# Nanobody variants against a ChrB C-terminal domain-containing protein

## The starting interface

The starting design was a nanobody directed against a bacterial ChrB C-terminal domain-containing protein. All structures and effects on binding came from computational prediction, not laboratory measurement.

Target sequence: MSFPVSAGVNFSLGSRPVPGFILPMNRSTQPTDLASQWMRQPKFVQSGAGAMKWITREDAKEDRIACPWLIRKFVDPRAEFLFVPADQVMSVARREGAIPYDVPGVELGHVDGRCSFESILHKYGLGNDPALVELARIVHAADVDGDIDTAPEGYGLQAIAKGFSLLHGRDDQRKIALESPMYDALYAFCLEREKHKAA

Starting nanobody: QVQLVESGGGLVQAGGSLRLSCAASGYIIGYNAMGWYRQAPGKERELVAGIFLATGNAYYADSVKGRFTISRDNAKNTVYLQMNSLKPEDTAVYYCAALSAVLPDDNYWGQGTQVTVSS

Structure prediction before any mutation:
């Protein structure tokens, strides 16, 4: 990339800056959390339908908390999550217009060997992100008892998820909020791993 | 590594239209949204419009709502900003950005393209 280099713009003024632009633009002037920032701006109007509602069984563990993270970060940042007793999920889903996940017999459940996280990744075409595919493998290992040995990180995730349940019980909304940074970190770990494979 | 290439800027009369394009050099792993920002002389850079790439859900600043439309073509790794009913106040350098809801400190920015709206 070439660009004309002029004397530094700095402080105003008077000193030497030519009245002109200073590039480059990848410096510290940009916000550090742009996605979160725009989602907090009341001025922005979302085109299309309103916030999606999602529903699953209460007392959520690995898959049922990982899915909210996936949905909020990659599908709909305004997504609302409902947790109800298992026998009420489908009736409340119909009444509220909510999308059921991780319950028997639904599209976004355990289908064709996939856990619910994998089913959501498949439905929304997110398999083009190899870091999400790697994260899905880890979530699968932690969530599906027979498959814990398919990803070594699954042991750690399973232990931490159990810890959050011991600390917070059935408060699934609190578990979503408190575990969100953990899934951010695990995604970042997967991304770094995938960057090295692609080299 | 990843490059964002903007095009479509220029000089236009008030009331006119322009279409900006931003092509990414490939799929941007870890970046689930793209947006257009603008910076007018003497002002801070502001978000104009953003779009989630998986769903096409779009967001707009109030100042451009109803006049600008953001869209995407995932097969081409390209987003567009259709700007209609342009006003002199829309004069700015427009920047494309690739954004992540997870990795907020590591955004990719284009070089910017000048849009000038004359009265």
């Amino acid at each position: 990339m070439s660009f004309p280099v002029s004397a530094g713009v700095n402080f105003s003024l008077g000193s030497r800056p030519v009245p002109g632009f200073i590039l480059p633009m990848n410096r510290s002037t940009q916000p550090t959390d742009l996605a979160s920032q725009w989602m907090r701006q009341p001025k922005f109007v979302q085109s299309g339908a309103g916030a999606m509602k999602w529903i699953t069984r209460e007392d959520a563990k690995e898959d049922r908390i990982a899915c909210p993270w996936l949905i909020r970060k990659f599908v709909d940042p305004r997504a609302e999550f409902l947790f109800v007793p298992a026998d009420q999920v489908m009736s409340v889903a119909r009444r509220e217009g909510a999308i059921p996940y991780d319950v028997p017999g639904v599209e976004l459940g355990h289908v064709d060997g996939r856990c619910s996280f994998e089913s959501i990744l498949h439905k929304y075409g997110l398999g083009n992100d190899p870091a999400l595919v790697e994260l899905a493998r880890i979530v699968h290992a932690a969530d599906v008892d027979g498959d814990i040995d398919t990803a070594p990180e699954g042991y750690g995730l399973q232990a931490i998820a159990k810890g959050f349940s011991l600390l917070h019980g059935r408060d699934d909304q609190r578990k979503i909020a408190l575990e969100s940074p953990m899934y951010d970190a695990l995604y970042a770990f997967c991304l770094e791993r995938e960057k090295h494979k692609a080299a | 590594q990843v490059q964002l290439v903007e095009s479509g800027g220029g000089l236009v009369q008030a009331g006119g239209s322009l279409r900006l394009s931003c092509a990414a050099s490939g799929y941007i792993i870890g970046y689930n949204a793209m947006g257009w920002y603008r910076q007018a002389p003497g002002k801070e850079r502001e978000l104009v419009a953003g779009i989630f790439l998986a769903t096409g859900n779009a967001y707009y600043a109030d100042s451009v709502k109803g006049r600008f439309t953001i869209s995407r073509d995932n097969a081409k790794n390209t987003v567009y900003l259709q700007m209609n009913s342009l006003k002199p106040e829309d004069t700015a350098v427009y920047y494309c950005a690739a954004l992540s809801a997870v990795l907020p400190d590591d955004n990719y920015w284009g070089q910017g393209t000048q849009v000038t709206v004359s009265s």

Residues are numbered sequentially along each chain, not by an antibody scheme. All three binding loops (CDRs) met the target. Ile29 of CDR1 lay against target Pro130 and Leu191, Phe52 of CDR2 against target Trp38, Phe74 and Pro77, and Val102 of CDR3 among target Lys73, Phe74, Asp184 and Tyr187. Each variant added two nanobody mutations to the incumbent, the best design so far, and was compared with it.

## CDR2 and its neighbouring loops

I51N/P104A decreased predicted affinity. Binder Ile51 had grazed target Trp38, and Pro104 of CDR3 had rested on target Asp33. The variant could not be placed reliably, so its contacts offered no explanation.

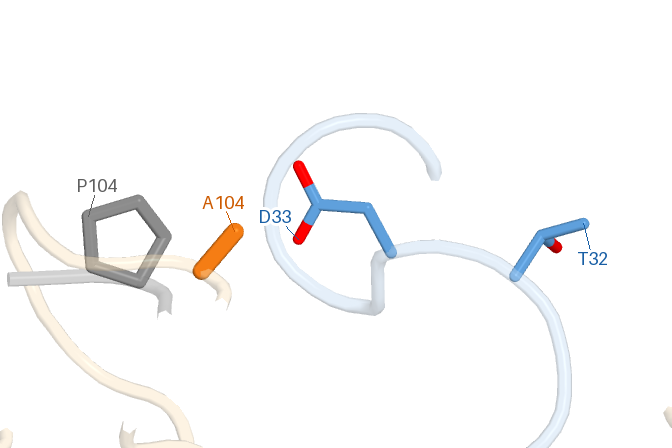
P104A near target Thr32 and Asp33, with the old side chain gray, the new one orange and target residues blue. In every panel, a dashed line is a polar contact in that particular model; the description keeps to bonds found in a majority of the models.

A33M/A101S was predicted to bind more tightly and became the incumbent. Met33 of CDR1 met target Trp38 with a longer nonpolar side chain, while the hydroxyl of binder Ser101 hydrogen-bonded to the backbone of target Lys73. Either could have helped, as could a new hydrogen bond from binder Tyr59 to target Asp76 in the shifted pose.

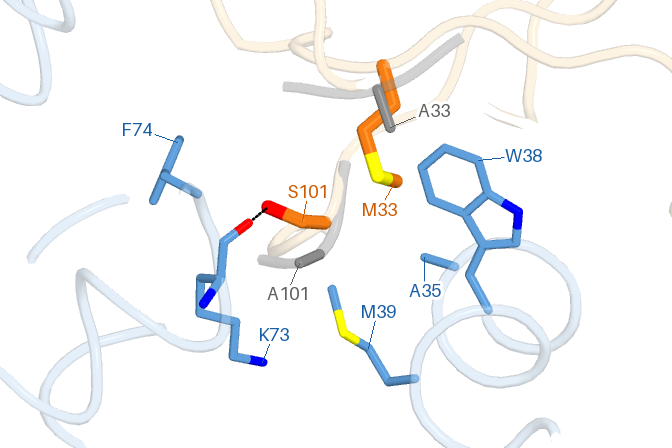
A33M/A101S with target Trp38, Met39, Lys73 and Phe74.

With F52M/N57M, predicted affinity increased, and both mutations were carried forward. Binder Met52 kept contact with target Phe74 and Pro77 but left Val75. Position 57 traded a hydrogen bond to the backbone of that valine for packing against target Gln46, Met52 and Asp76. Flexible methionines may have fitted this surface better.

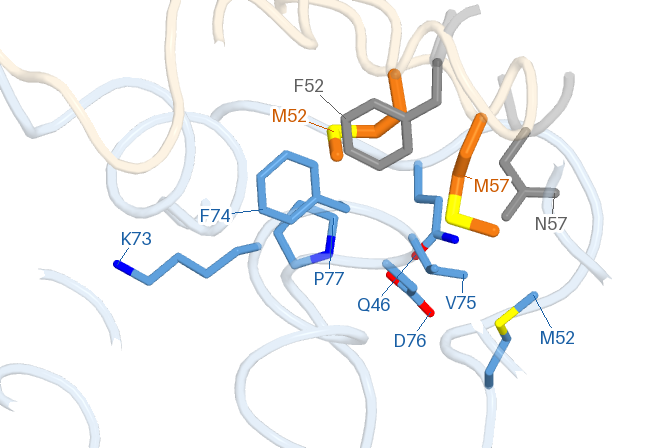
F52M/N57M with target Gln46, Phe74, Asp76 and Pro77.

A58Q/N107F was predicted to bind more weakly. Phe107 of CDR3 found new contacts with target Pro31, Leu34 and Ala35, but binder position 58 lost its backbone hydrogen bonds to target Ser47. Losses along CDR2 apparently outweighed the added packing.

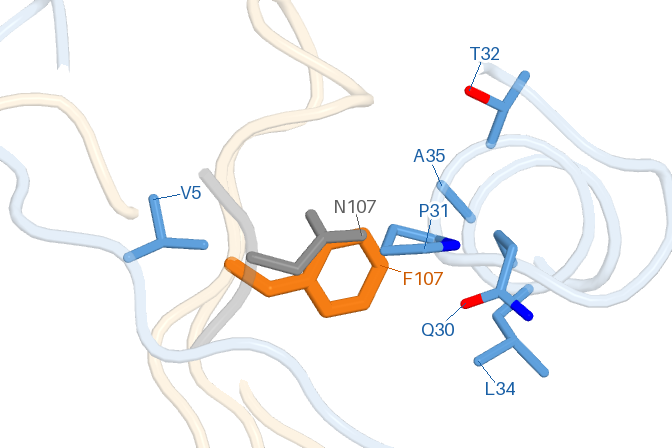
N107F beside target Pro31, Leu34 and Ala35.

Predicted affinity decreased sharply with M52Y/T55N. Binder Tyr52 touched target Trp38 instead of Phe74. Binder Asn55 kept the hydrogen bond to the backbone of target Val75 but lost threonine's packing against target Val75 and Tyr124, perhaps for want of its methyl group.

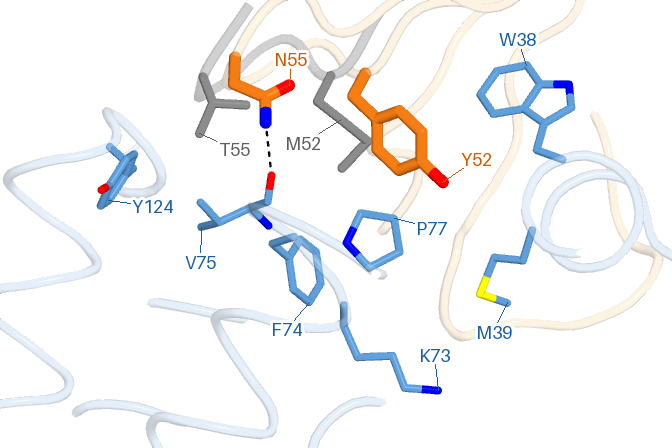
M52Y/T55N with target Trp38, Phe74, Val75 and Tyr124.

## CDR3 and the target segment from Trp38 to Ser47

S101G/D106G decreased predicted affinity. Binder Gly101 retained a backbone hydrogen bond to target Lys73 but lacked serine's side-chain bond and packing. Binder Gly106 only brushed target Ser15. Two glycines may also have loosened CDR3.

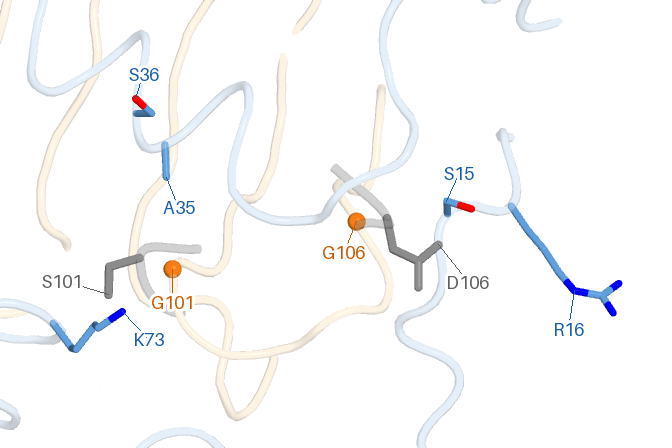
S101G/D106G with target Ser15, Arg16 and Lys73.

Weaker binding was predicted for Y59D/Y108L. Binder Tyr59 had lain against target Met39, Gln46 and Arg78, whereas the aspartate met target Trp38 and Phe44, probably a poor setting for a negative charge. Binder position 108 had no stable contact before or after.

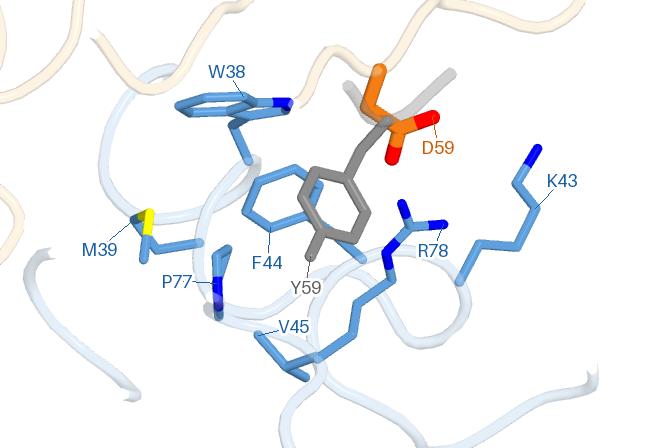
Y59D among target Trp38, Met39, Phe44 and Arg78.

G30M/A58Y was predicted to bind more weakly. Binder Met30 reached target Leu191, while position 58 switched its backbone pairing from target Ser47 to Val45. The larger side chains added packing, but the pose moved and other contacts lapsed, including that of binder Tyr27 with target Asn128.

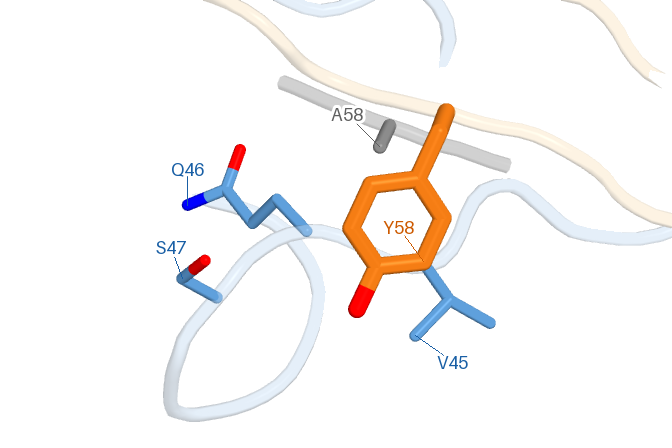
A58Y alongside target Val45, Gln46 and Ser47.

## The surface around target Phe74

V102A/D105E brought a large decrease in predicted affinity. Binder Val102 had nestled among target Trp69, Lys73, Phe74, Asp184 and Tyr187, of which alanine reached only Tyr187. The site was probably underfilled, and contact between binder Glu105 and target Thr32 did not compensate.

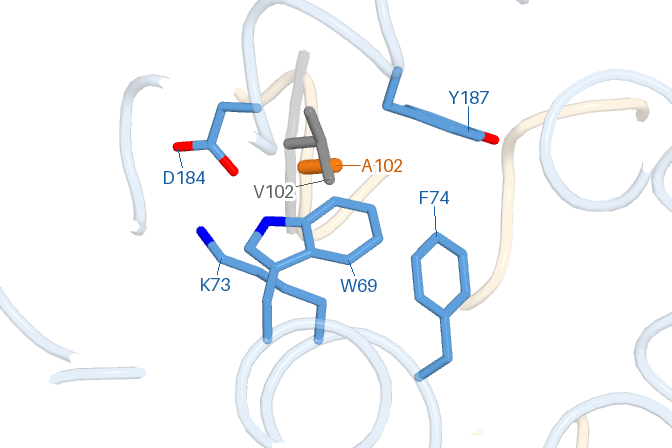
V102A among target Trp69, Lys73, Phe74, Asp184 and Tyr187.

For M52Y/A58T, predicted affinity decreased. Binder Tyr52 kept target Phe74 and Pro77 and added Trp38, but binder positions 58 and 55 lost their hydrogen bonds to target Ser47 and Val75, respectively. Every replacement of binder Ala58 thus lost the Ser47 pairing, suggesting that a small residue suited that arrangement.

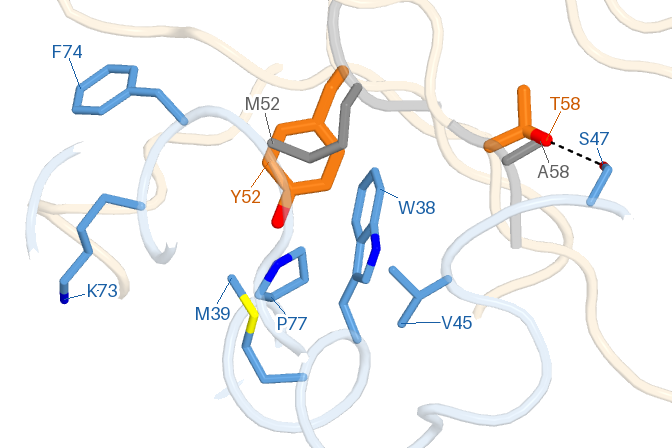
M52Y/A58T with target Trp38, Ser47, Phe74 and Pro77.

M52A/D106E was predicted to bind far more weakly. Binder Ala52 no longer reached target Phe74 or Pro77, and position 106 made no lasting contact with either side chain. Loss of the methionine's nonpolar packing was the likelier cause.

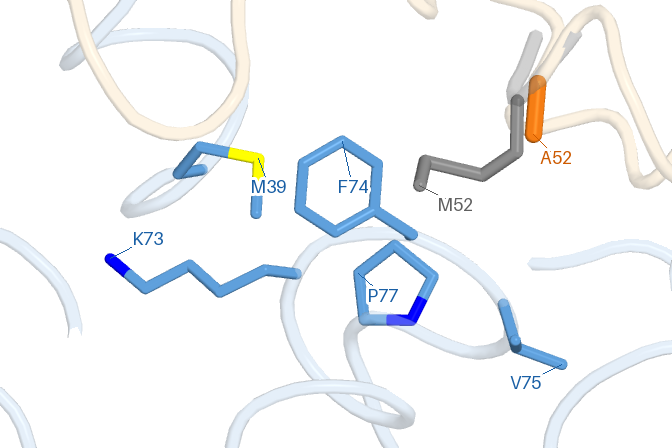
M52A near target Phe74, Val75 and Pro77.

## The CDR1 and CDR3 face

I29V/L99E increased predicted affinity and became the incumbent. Binder Val29 kept target Pro130 and Leu191, added Phe21 and Leu23, and paired its backbone with that of target Ile22. Binder Tyr27 also engaged this loop and hydrogen-bonded to target Asp129. Binder Glu99 retained leucine's contact with target Trp38 but not Ala35. The smaller valine may have let CDR1 settle against the loop, although neither mutation was tested alone.

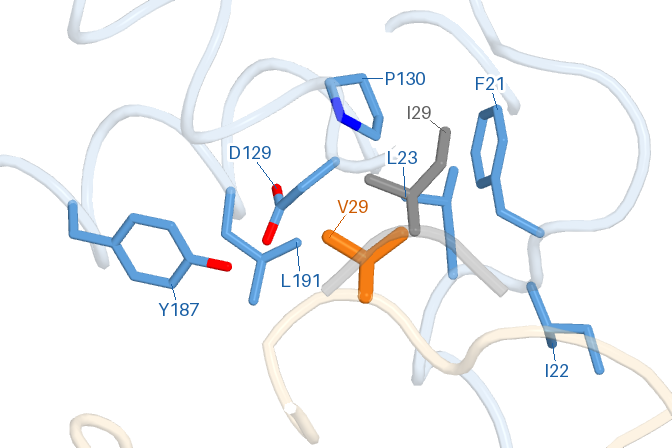
I29V with target Phe21, Ile22, Leu23, Pro130 and Leu191.

N32Q/L103I was predicted to bind more weakly. Binder Gln32 stayed against target Phe74 but lost the hydrogen bond to the target Lys73 backbone, perhaps because its amide extended too far. Binder position 103 exchanged target Tyr187 and Leu191 for Ala188, and binder Tyr27 lost its contacts with target Phe21 and Ile22.

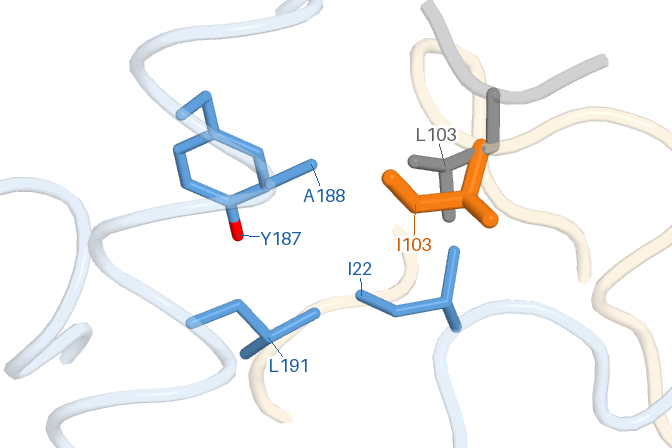
L103I beside target Tyr187, Ala188 and Leu191.

Predicted affinity decreased greatly with Y31D/V102F. Binder Tyr31 had touched target Pro24 and hydrogen-bonded to target Arg27. A phenyl ring may have been too large for the site held by binder Val102, but no dependable pose emerged to support this.

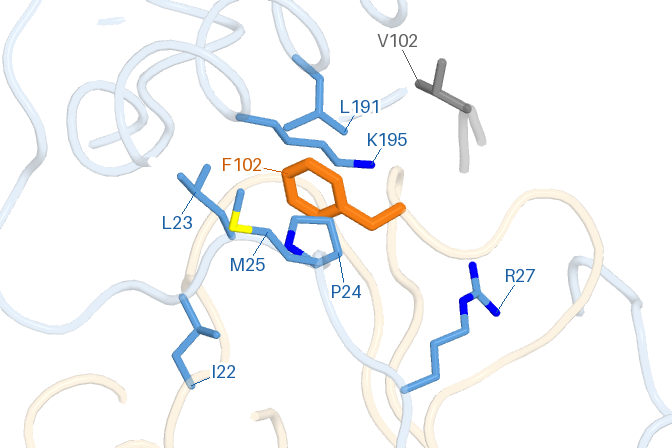
V102F, with the variant overlaid on the earlier design's pose, near target Ile22, Leu23, Pro24 and Leu191.

Y59F/V102I left predicted affinity essentially unchanged, and the incumbent was retained. Binder Ile102 met the same target residues as valine. Binder Phe59 kept target Trp38, Gln46, Pro77 and Arg78, though not Phe44 or Val45, suggesting that the ring mattered more than the hydroxyl.

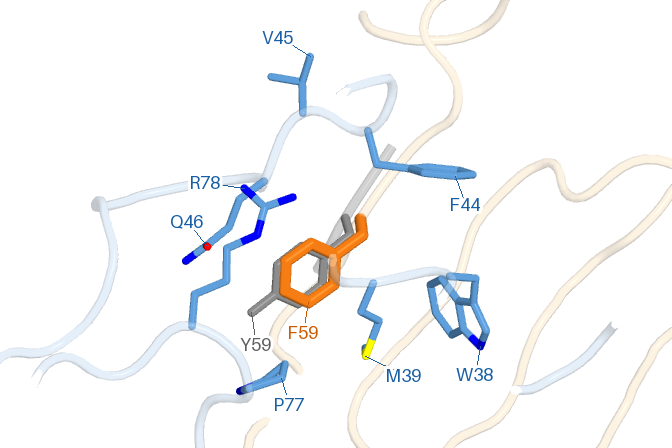
Y59F among target Trp38, Gln46, Pro77 and Arg78.

Much weaker binding was predicted for V29I/S101K. Binder Ile29 held target Pro130 and Leu191 but lost the loop from Phe21 to Leu23. Binder Lys101 lacked serine's side-chain hydrogen bond and put a positive charge beside target Lys73. Both changes plausibly contributed.

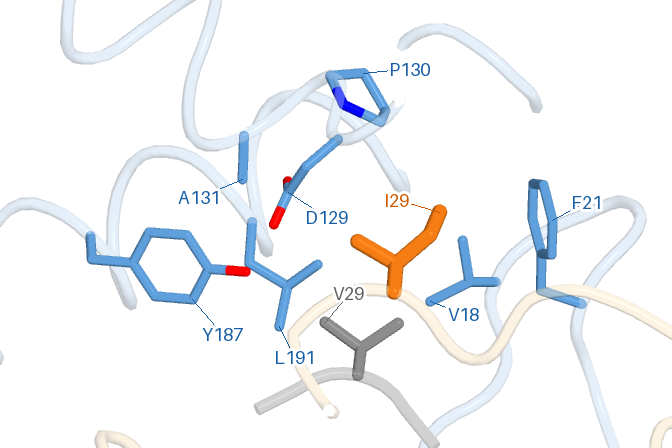
V29I with target Phe21, Pro130 and Leu191.

I28T/N107L greatly decreased predicted affinity. Both original binder residues had only skimmed the target. Binder Thr28 made no persistent contact, while binder Leu107 met target Gln37. The cost may have been indirect, since the pose moved and binder Tyr27 lost its packing against target Phe21 and its hydrogen bonds to target Ile22 and Asp129.

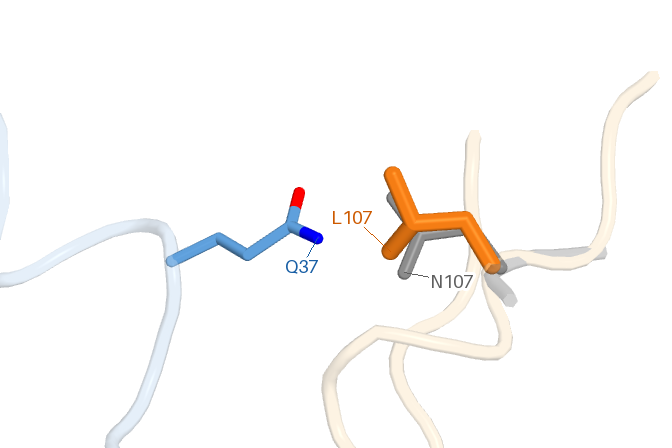
N107L beside target Gln37, with the earlier binder overlaid on the new pose.

## The whole interface

The best design carried I29V/A33M/F52M/N57M/L99E/A101S. It was predicted to bind far more tightly than the starting nanobody, and its interface was modelled with confidence.

Final nanobody: QVQLVESGGGLVQAGGSLRLSCAASGYIVGYNMMGWYRQAPGKERELVAGIMLATGMAYYADSVKGRFTISRDNAKNTVYLQMNSLKPEDTAVYYCAAESSVLPDDNYWGQGTQVTVSS

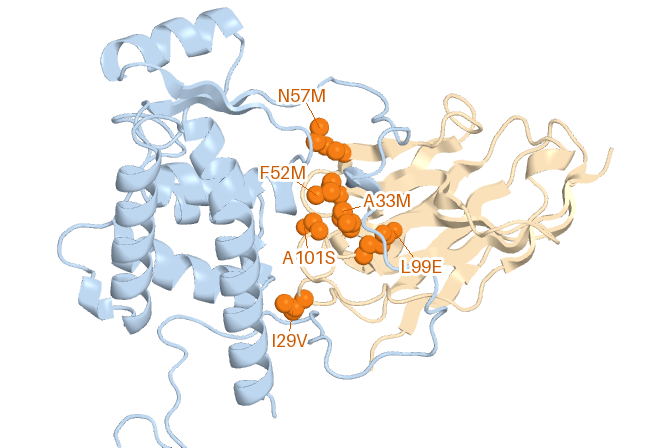
The final complex, with the target pale blue, the binder pale orange and side chains that differ from the start as orange spheres.

Because mutations came in pairs, preferences at single positions remain inferences. The predictions favored a mid-sized branched residue, valine or isoleucine, at binder position 102, among target Trp69, Phe74 and Tyr187. Around target Trp38 and Phe74 to Pro77, they favored methionines at binder positions 33, 52 and 57, threonine at 55 and an aromatic ring at 59. Short polar side chains, binder Asn32 and Ser101, suited the backbone of target Lys73. Binder Val29, introduced with Glu99, joined binder Tyr27 in pairing with the backbone of target Ile22.

The predictions disfavored binder variants with alanine or phenylalanine at 102, alanine or tyrosine at 52, larger residues at 58, aspartate at 59, or glycine or lysine at 101. New peripheral packing was also a poor trade when it cost the backbone hydrogen bonds of CDR1 or CDR2.